Client: The target is a DUF2190 family protein from Kocuria rhizophila: MAYQSNPVFEYFNDSDRLTCLAGEDLVGKTFVKLAPSTNPQVPAVVPCAAGDRPFGVAQCDKKKGEKVTVYRRGVVSVTASAALTAGKIATAGANGKAAASTDNTGYGFVLADTANGDDAAVALAL

The starting nanobody, numbered sequentially along its chain, is: EVQLVESGGGLVQAGGSLRLSCVASGITLKDNLLAWYRQPPGNERDWVATIIRRGTYYADSVKGRFTVSRDNAKNTLYLQMNSLEPEDTATYYCWDFNTQIWGQGTLVTVSS

Predicted starting complex, target first:
């Protein structure tokens, strides 16, 4: 049995998820983006930088080359890189953490007030 | 063409009730994250309520007084507003997260 580091919390157990390859080391509860895959049958993902369009949220910490579960829909925990307010839109921030949108566009809806560095409840729309 | 059309606003006395409707065309609202926002005169839009597939969420200022719901057969989002206060006076907008489309808004005025 493998222990999972930094695992995502699923708020409703109805999330959509996909198995991907980690193209780089990944941190759980952060946004990841598509990257070129060495296996055309399996998408590869790498960490988002600030402003990147995410493919999903990494389920737990993974090392490059490992398989990773990526959440594509649902309400999941995403580490906040700033204080987030319920009702605001989240985007990918630095290191793939959830940041507040400044233009009402983004990839997650914040469901509860969240302090900087805490896990935000984020409804994904990717 | 995707459109959201709000209706049901009007003038109501404090303590009264209104039900707002938001009818969608060009998209199916089933399972979407849908929200109500409101813009009081001279202020920015504030979040009011959100419905997702398996839950509803409310701003503290409306909790216990407002109820968001949806009717998938009519492709319609609702906001039931009870115990209205003058501070609830605003233009109310529905919003679909996936398309990021706003409706045109419906004005609610609550008199004391």
């Amino acid at each position: 049995m493998a222990y999972q580091s930094n695992p995502v919390f699923e708020y409703f157990n109805d999330s959509d998820r996909l198995t991907c390859l980690a193209g780089e080391d990944l941190v759980g509860k952060t946004f990841v983006k598509l990257a070129p895959s060495t296996n055309p049958q399996v998408p590869a993902v790498v960490p988002c930088a600030a402003g990147d369009r995410p493919f999903g949220v990494a389920q737990c910490d993974k090392k490059k080359g490992e398989k990773v579960t990526v959440y594509r829909r649902g309400v999941v925990s995403v580490t906040a890189s700033a204080a987030l307010t319920a009702g605001k839109i989240a985007t990918a921030g630095a290191n793939g953490k959830a940041a507040a949108s400044t233009d009402n566009t983004g990839y997650g809806f914040v469901l509860a007030d969240t302090a900087n560095g805490d896990d935000a409840a984020v409804a994904l729309a990717l | 063409e995707v459109q959201l059309v709000e209706s049901g606003g009007g003038l109501v006395q404090a303590g009264g009730s209104l039900r707002l409707s938001c009818v969608a065309s060009g998209i199916t609202l089933k399972d979407n994250l849908l929200a109500w926002y409101r813009q009081p005169p001279g202020n920015e839009r504030d979040w009011v309520a959100t419905i997702i597939r398996r839950g509803t969420y409310y701003a503290d200022s409306v909790k216990g007084r407002f109820t968001v719901s949806r009717d998938n057969a009519k492709n319609t989002l609702y906001l039931q507003m009870n115990s209205l206060e003058p501070e609830d006076t605003a233009t109310y907008y529905c919003w679909d997260f996936n398309t990021q489309i706003w409706g045109q808004g419906t004005l609610v005025t609550v008199s004391s």

Consultant: Every structure here is computed, and each verdict on binding comes from those models rather than from measurement.

Client: The first candidate is Leu33→Ser, in the binder's CDR1. How does it fare?

Consultant: It is predicted to diminish binding. Leu33 rests against the target's Phe109, whereas the serine version cannot be placed reliably on the target. A small polar side chain is probably a poor cover for that ring.

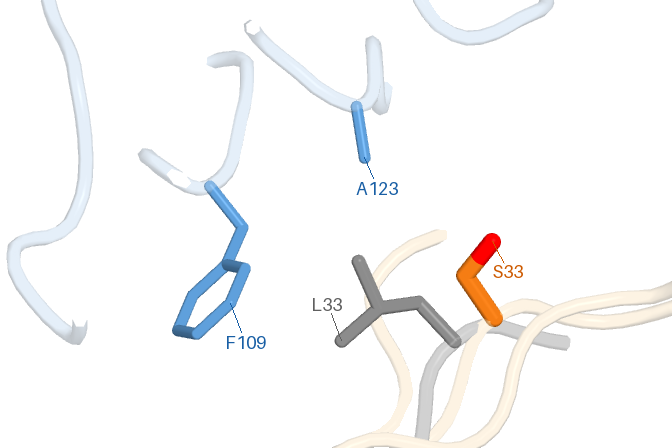
Leu33→Ser near the target's Phe109 and Ala123, with the old side chain gray, the new one orange and target residues blue. Each close-up shows one of several predicted models, with close polar atoms joined by dashes; some don't hold up in repeat predictions, and the text doesn't count them.

Client: What about Asn98→Val, in CDR3?

Consultant: Predicted binding is essentially unchanged. Both side chains only graze the target's Ala125. The binder's Leu33 and Trp102 reach the target's Ala123 and Asn104 respectively, while its Trp95 leaves Phe109. The starting design remains the incumbent.

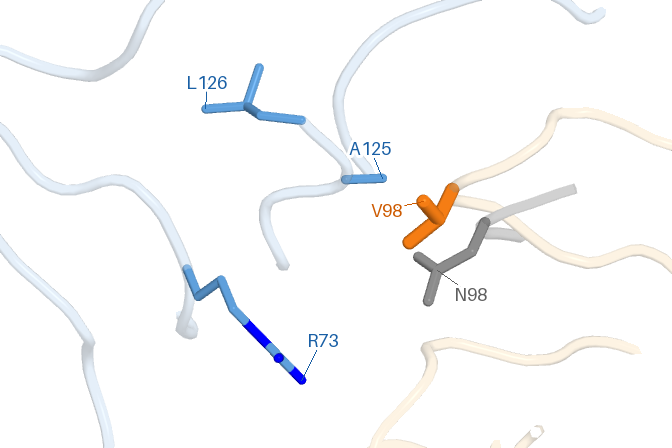
Asn98→Val beside the target's Arg73, Ala125 and Leu126.

Client: And Gln100→Thr, in the same loop?

Consultant: The modelled interaction gets weaker. Gln100 lies against the target's Thr105 and hydrogen-bonds to the backbone of Gly106. Threonine yields no trustworthy pose; it is also polar, but may be too short to make that bond.

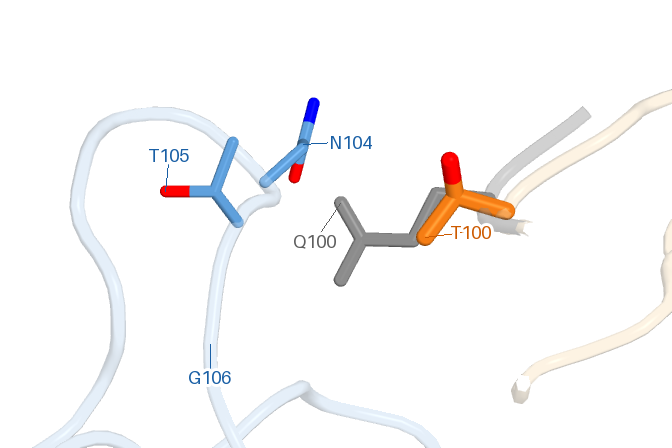
Gln100→Thr with the target's Asn104, Thr105 and Gly106.

Client: What does Arg53→Lys do in CDR2?

Consultant: The predicted effect is neutral, so the incumbent stays. Lysine loses arginine's close packing against the target's Asp14 but keeps the salt bridge, suggesting that the positive charge matters more than the exact shape.

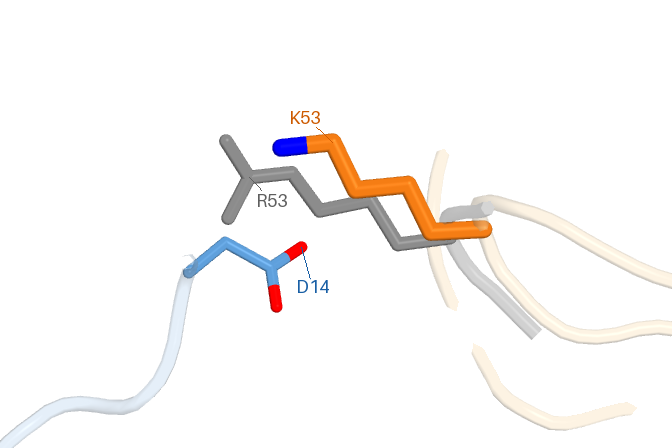
Arg53→Lys next to the target's Asp14.

Client: How about Thr50→Asn/Phe97→Trp, in CDR2 and CDR3?

Consultant: The modelled interface deteriorates. In the incumbent, both residues touch the target's Phe109, and Phe97 also covers Ile89, Tyr107, Gly108 and Ala125. The candidate has no dependable pose. Extra polarity at 50 or bulk at 97 could disturb this largely hydrophobic patch, but their effects cannot be separated.

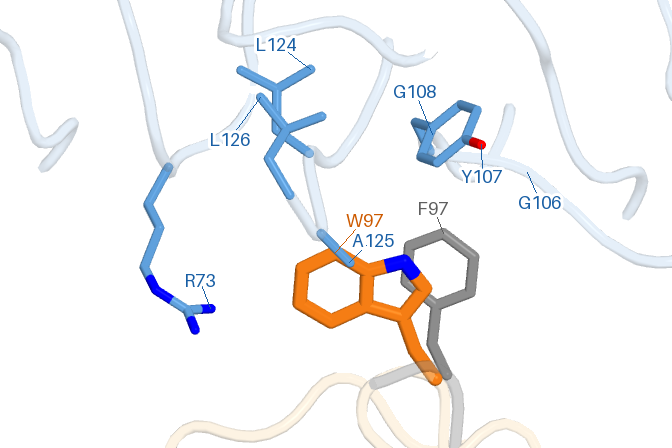
Phe97→Trp, with the variant laid onto the earlier design's pose, near the target's Gly106, Tyr107, Gly108 and Ala125.

Client: What happens with Leu33→Phe?

Consultant: This is predicted to impair binding. Leucine's contact with the target's Phe109 gives way to an uncertain placement of the whole binder. Taken with serine, this suggests that the site needs a particular size and shape as well as hydrophobicity.

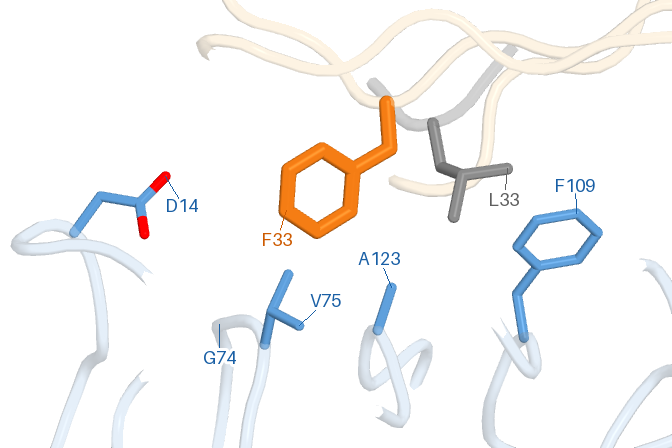
Leu33→Phe near the target's Val75, Phe109 and Ala123.

Client: And Gln100→Tyr?

Consultant: The predicted effect is negative. No reliable binding mode emerges to replace glutamine's contacts with the target's Thr105 and Gly106. Tyrosine has length and can hydrogen-bond, but its rigid ring may fit less readily than a flexible amide side chain.

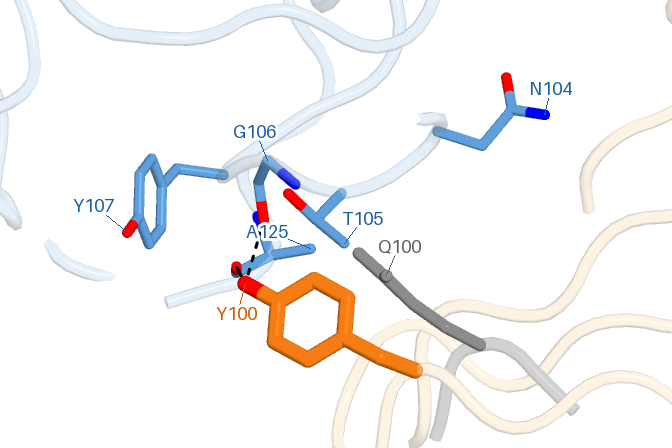
Gln100→Tyr beside the target's Thr105, Gly106 and Tyr107.

Client: What comes of Ile52→Tyr, in CDR2?

Consultant: It is predicted to boost binding and becomes the incumbent. Isoleucine touches the target's Phe12. Tyrosine instead settles against Gly74, Val75 and Ala123 and hydrogen-bonds to the backbone of Gly74 and Leu124. A ring tipped with a hydroxyl plausibly suits this mix of nonpolar surface and accessible backbone. The binder's Arg53 also gains a salt bridge to the target's Asp16, while its Arg54 leaves Phe12.

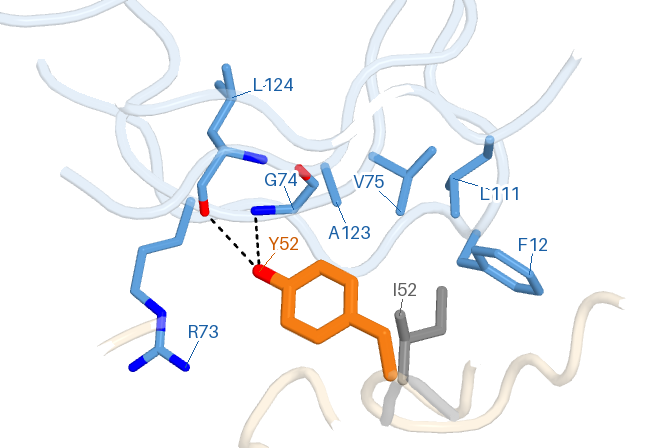
Ile52→Tyr among the target's Phe12, Gly74, Val75, Ala123 and Leu124.

Client: On that incumbent, how does Leu33→Phe/Arg53→Tyr do?

Consultant: The modelled interaction weakens. Phe33 keeps contact with the target's Phe109 and adds Ala125, though the binder's Trp95 loses Phe109. Tyr53 leans on the target's Arg73, removing a pairing of like charges, but gives up the salt bridges to Asp14 and Asp16 and a hydrogen bond to Asp14's backbone. That looks costly, yet Leu33→Phe is unfavorable alone in the starting design, so either change could be responsible.

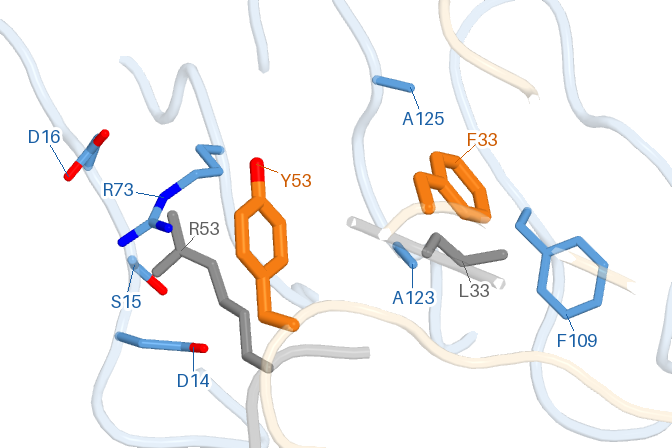
Leu33→Phe/Arg53→Tyr with the target's Asp14, Asp16, Arg73, Phe109 and Ala125.

Client: What about Asn98→Lys?

Consultant: The modelled interface is about as good as before, and the change is not kept. Asparagine only brushes the target's Ala125, and lysine finds no lasting partner. As with valine, the position seems too peripheral to matter much.

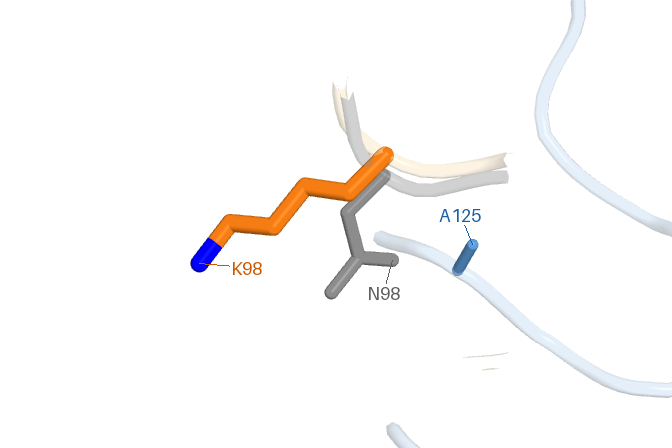
Asn98→Lys near the target's Ala125.

Client: And Gly55→Arg/Phe97→Val, in CDR2 and CDR3?

Consultant: Predicted binding holds roughly level, leaving the incumbent in place. Arg55 lies against the target's Phe12, which glycine hardly reaches. Val97 retains Ala125 but loses the target's Ile89, Tyr107 and Gly108. The binder shifts: its Tyr52 trades the target's Gly74, Ala123 and Leu124 for Phe12 and a hydrogen bond to Asp14, and its Gln100 bonds to the target's Gly106 backbone. Gains may offset losses, so neither change is shown to be neutral alone.

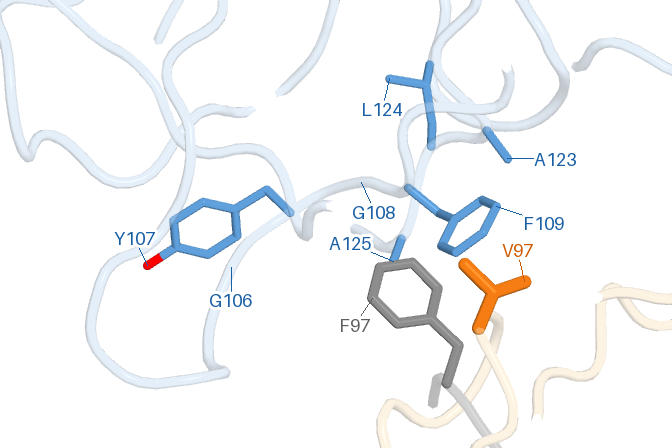
Phe97→Val beside the target's Tyr107, Gly108, Phe109 and Ala125.

Client: What does Gly55→Ala do by itself?

Consultant: It is predicted to diminish binding. Alanine makes no steady contact in place of glycine's faint one with the target's Phe12. The binder's Tyr52 moves toward Phe12, losing the target's Gly74 and Ala123 and its bond to Leu124. Perhaps alanine disturbs the loop without offering the compensating contact that arginine can.

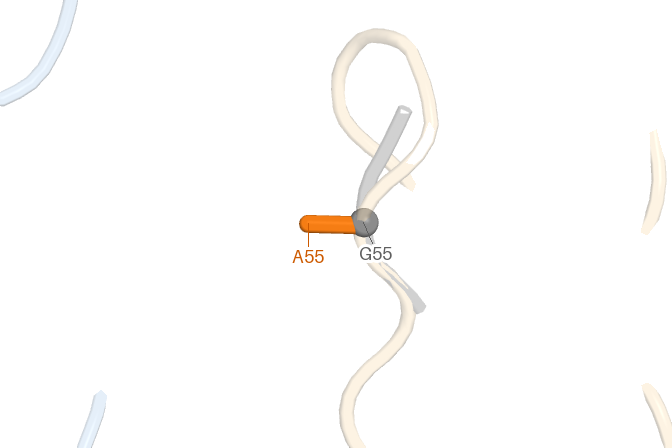
Gly55→Ala, with the old binder laid onto the new pose and no target residue close enough to draw.

Client: How does Phe97→Gln fare?

Consultant: The modelled interface deteriorates sharply. Phenylalanine spans the target's Ile89, Tyr107, Gly108 and Ala125, while glutamine leaves the binder without a credible pose. A polar amide is probably a poor substitute on this surface, where even the smaller valine at least stays hydrophobic.

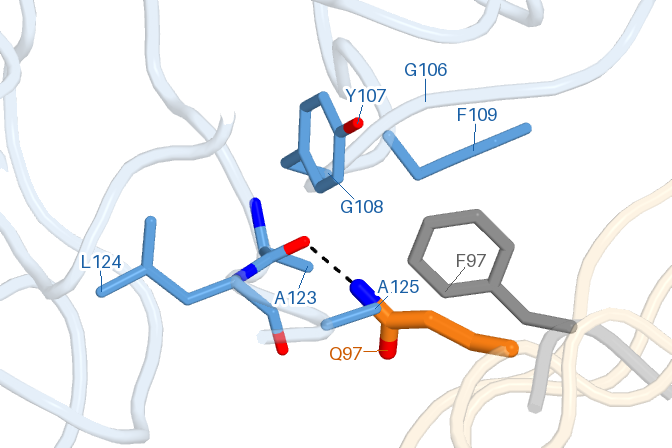
Phe97→Gln near the target's Tyr107, Gly108, Phe109 and Ala125.

Client: What about Tyr52→Leu/Tyr57→Trp, both in CDR2?

Consultant: Together they are predicted to impair binding. Leu52 touches the target's Phe12, as isoleucine does, forfeiting tyrosine's backbone bonds and its fit against Gly74, Val75 and Ala123. Trp57 keeps the contacts with the target's Phe12 and Leu111. The binder's Arg53 loses its Asp16 salt bridge and its bond to Asp14's backbone. Position 52 is the likelier cause, though the pair doesn't isolate it.

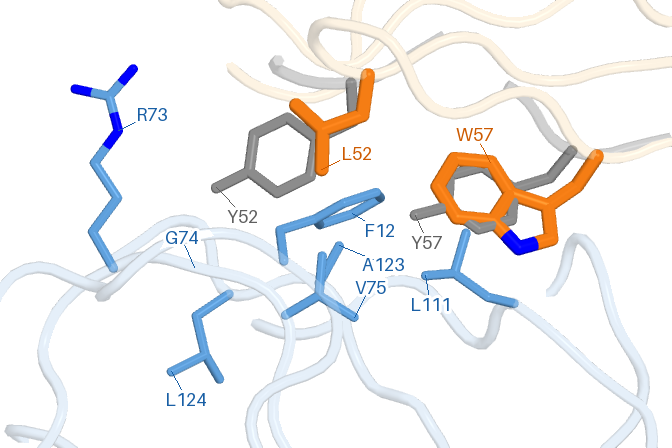
Tyr52→Leu/Tyr57→Trp with the target's Phe12, Gly74, Val75, Leu111 and Leu124.

Client: And Leu33→Ser, now alongside Tyr52?

Consultant: The predicted effect is again negative. This time there is a pose, and serine loses the target's Phe109 without finding another partner. The binder's Phe97 also slips off the target's Ile89 and Gly108. Its Tyr37 and Trp102 pick up Ile89 and its Gln100 bonds to Gly106, apparently without making up the loss.

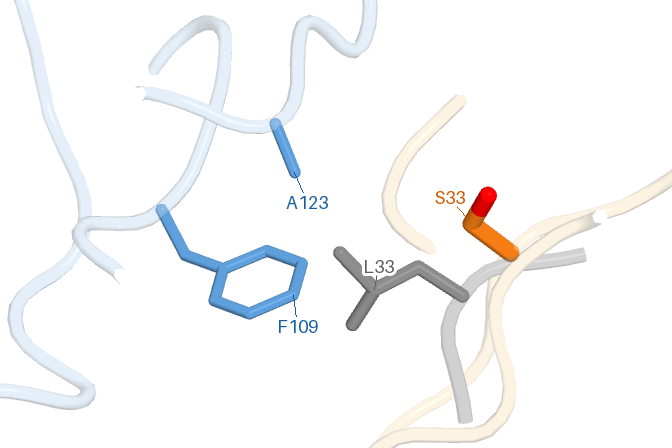
Leu33→Ser beside the target's Phe109 and Ala123.

Client: What happens with Gly55→Arg/Tyr57→Phe?

Consultant: The modelled interaction gets stronger, making this the incumbent. Arg55 turns glycine's glancing contact into real packing against the target's Phe12, while Phe57 lets go of Phe12 and stays on Leu111. Arginine's long side chain can lie along an aromatic ring, and phenylalanine suits a leucine neighbor, but the credit belongs to the pair.

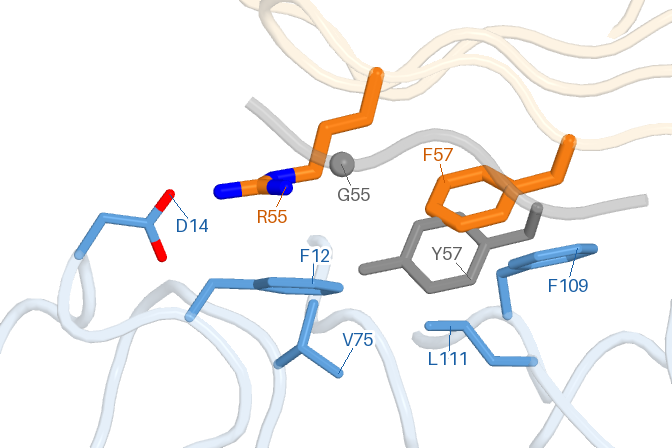
Gly55→Arg/Tyr57→Phe with the target's Phe12, Asp14 and Leu111.

Client: And Thr99→His, in CDR3?

Consultant: It is predicted to improve binding greatly, and is carried forward. Neither threonine nor histidine touches the target consistently. Elsewhere, the binder's Arg55 gains a salt bridge to the target's Asp14, and its Arg53 is no longer close to the target's like-charged Arg73. The effect may be indirect; the contacts at 99 don't explain it.

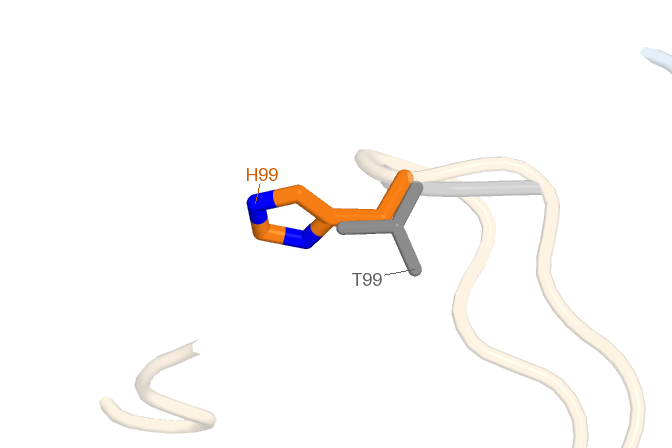
Thr99→His, with no target residue close enough to draw.

Client: Which design comes out best overall?

Consultant: The one carrying Ile52→Tyr/Gly55→Arg/Tyr57→Phe/Thr99→His. Its modelled interface is confident and far better than the starting one.

Its sequence is: EVQLVESGGGLVQAGGSLRLSCVASGITLKDNLLAWYRQPPGNERDWVATIYRRRTFYADSVKGRFTVSRDNAKNTLYLQMNSLEPEDTATYYCWDFNHQIWGQGTLVTVSS

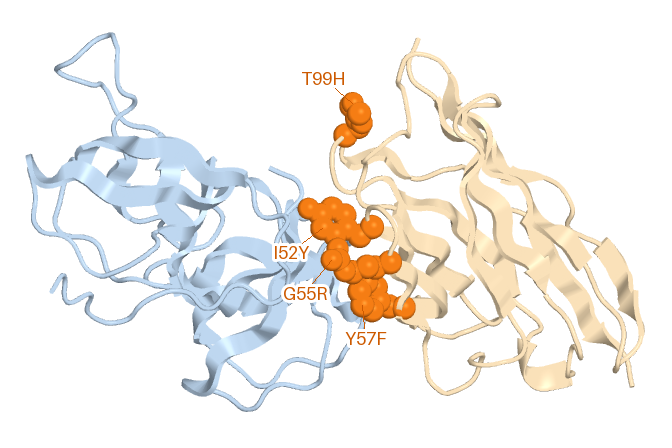
The final complex, with the target pale blue, the binder pale orange and side chains that differ from the start as orange spheres.

Client: So what does this target want from a binder?

Consultant: The predictions favor hydrophobic cover over the target's Phe109 and Ile89. The binder's Leu33, Trp47, Thr50 and Phe97 meet the former, and its Tyr37, Trp95, Phe97 and Trp102 the latter, though several of these are never varied. They also favor hydrogen bonds to the target's backbone, from Tyr52 to Gly74 and Leu124 and from Gln100 to Gly106.

Facing the target's Asp14 and Asp16, the models favor positive charge at binder position 53, supported by Arg55, which also covers the target's Phe12. Arg55 is favored together with Phe57, which sits on the target's Leu111. Histidine is preferred to threonine at 99 for unclear reasons, and 98 tolerates both valine and lysine.

In the binder, the predictions argue against serine or phenylalanine at 33, a short aliphatic side chain in place of Tyr52, alanine at 55, threonine or tyrosine at 100 and, most strongly, polar glutamine at 97.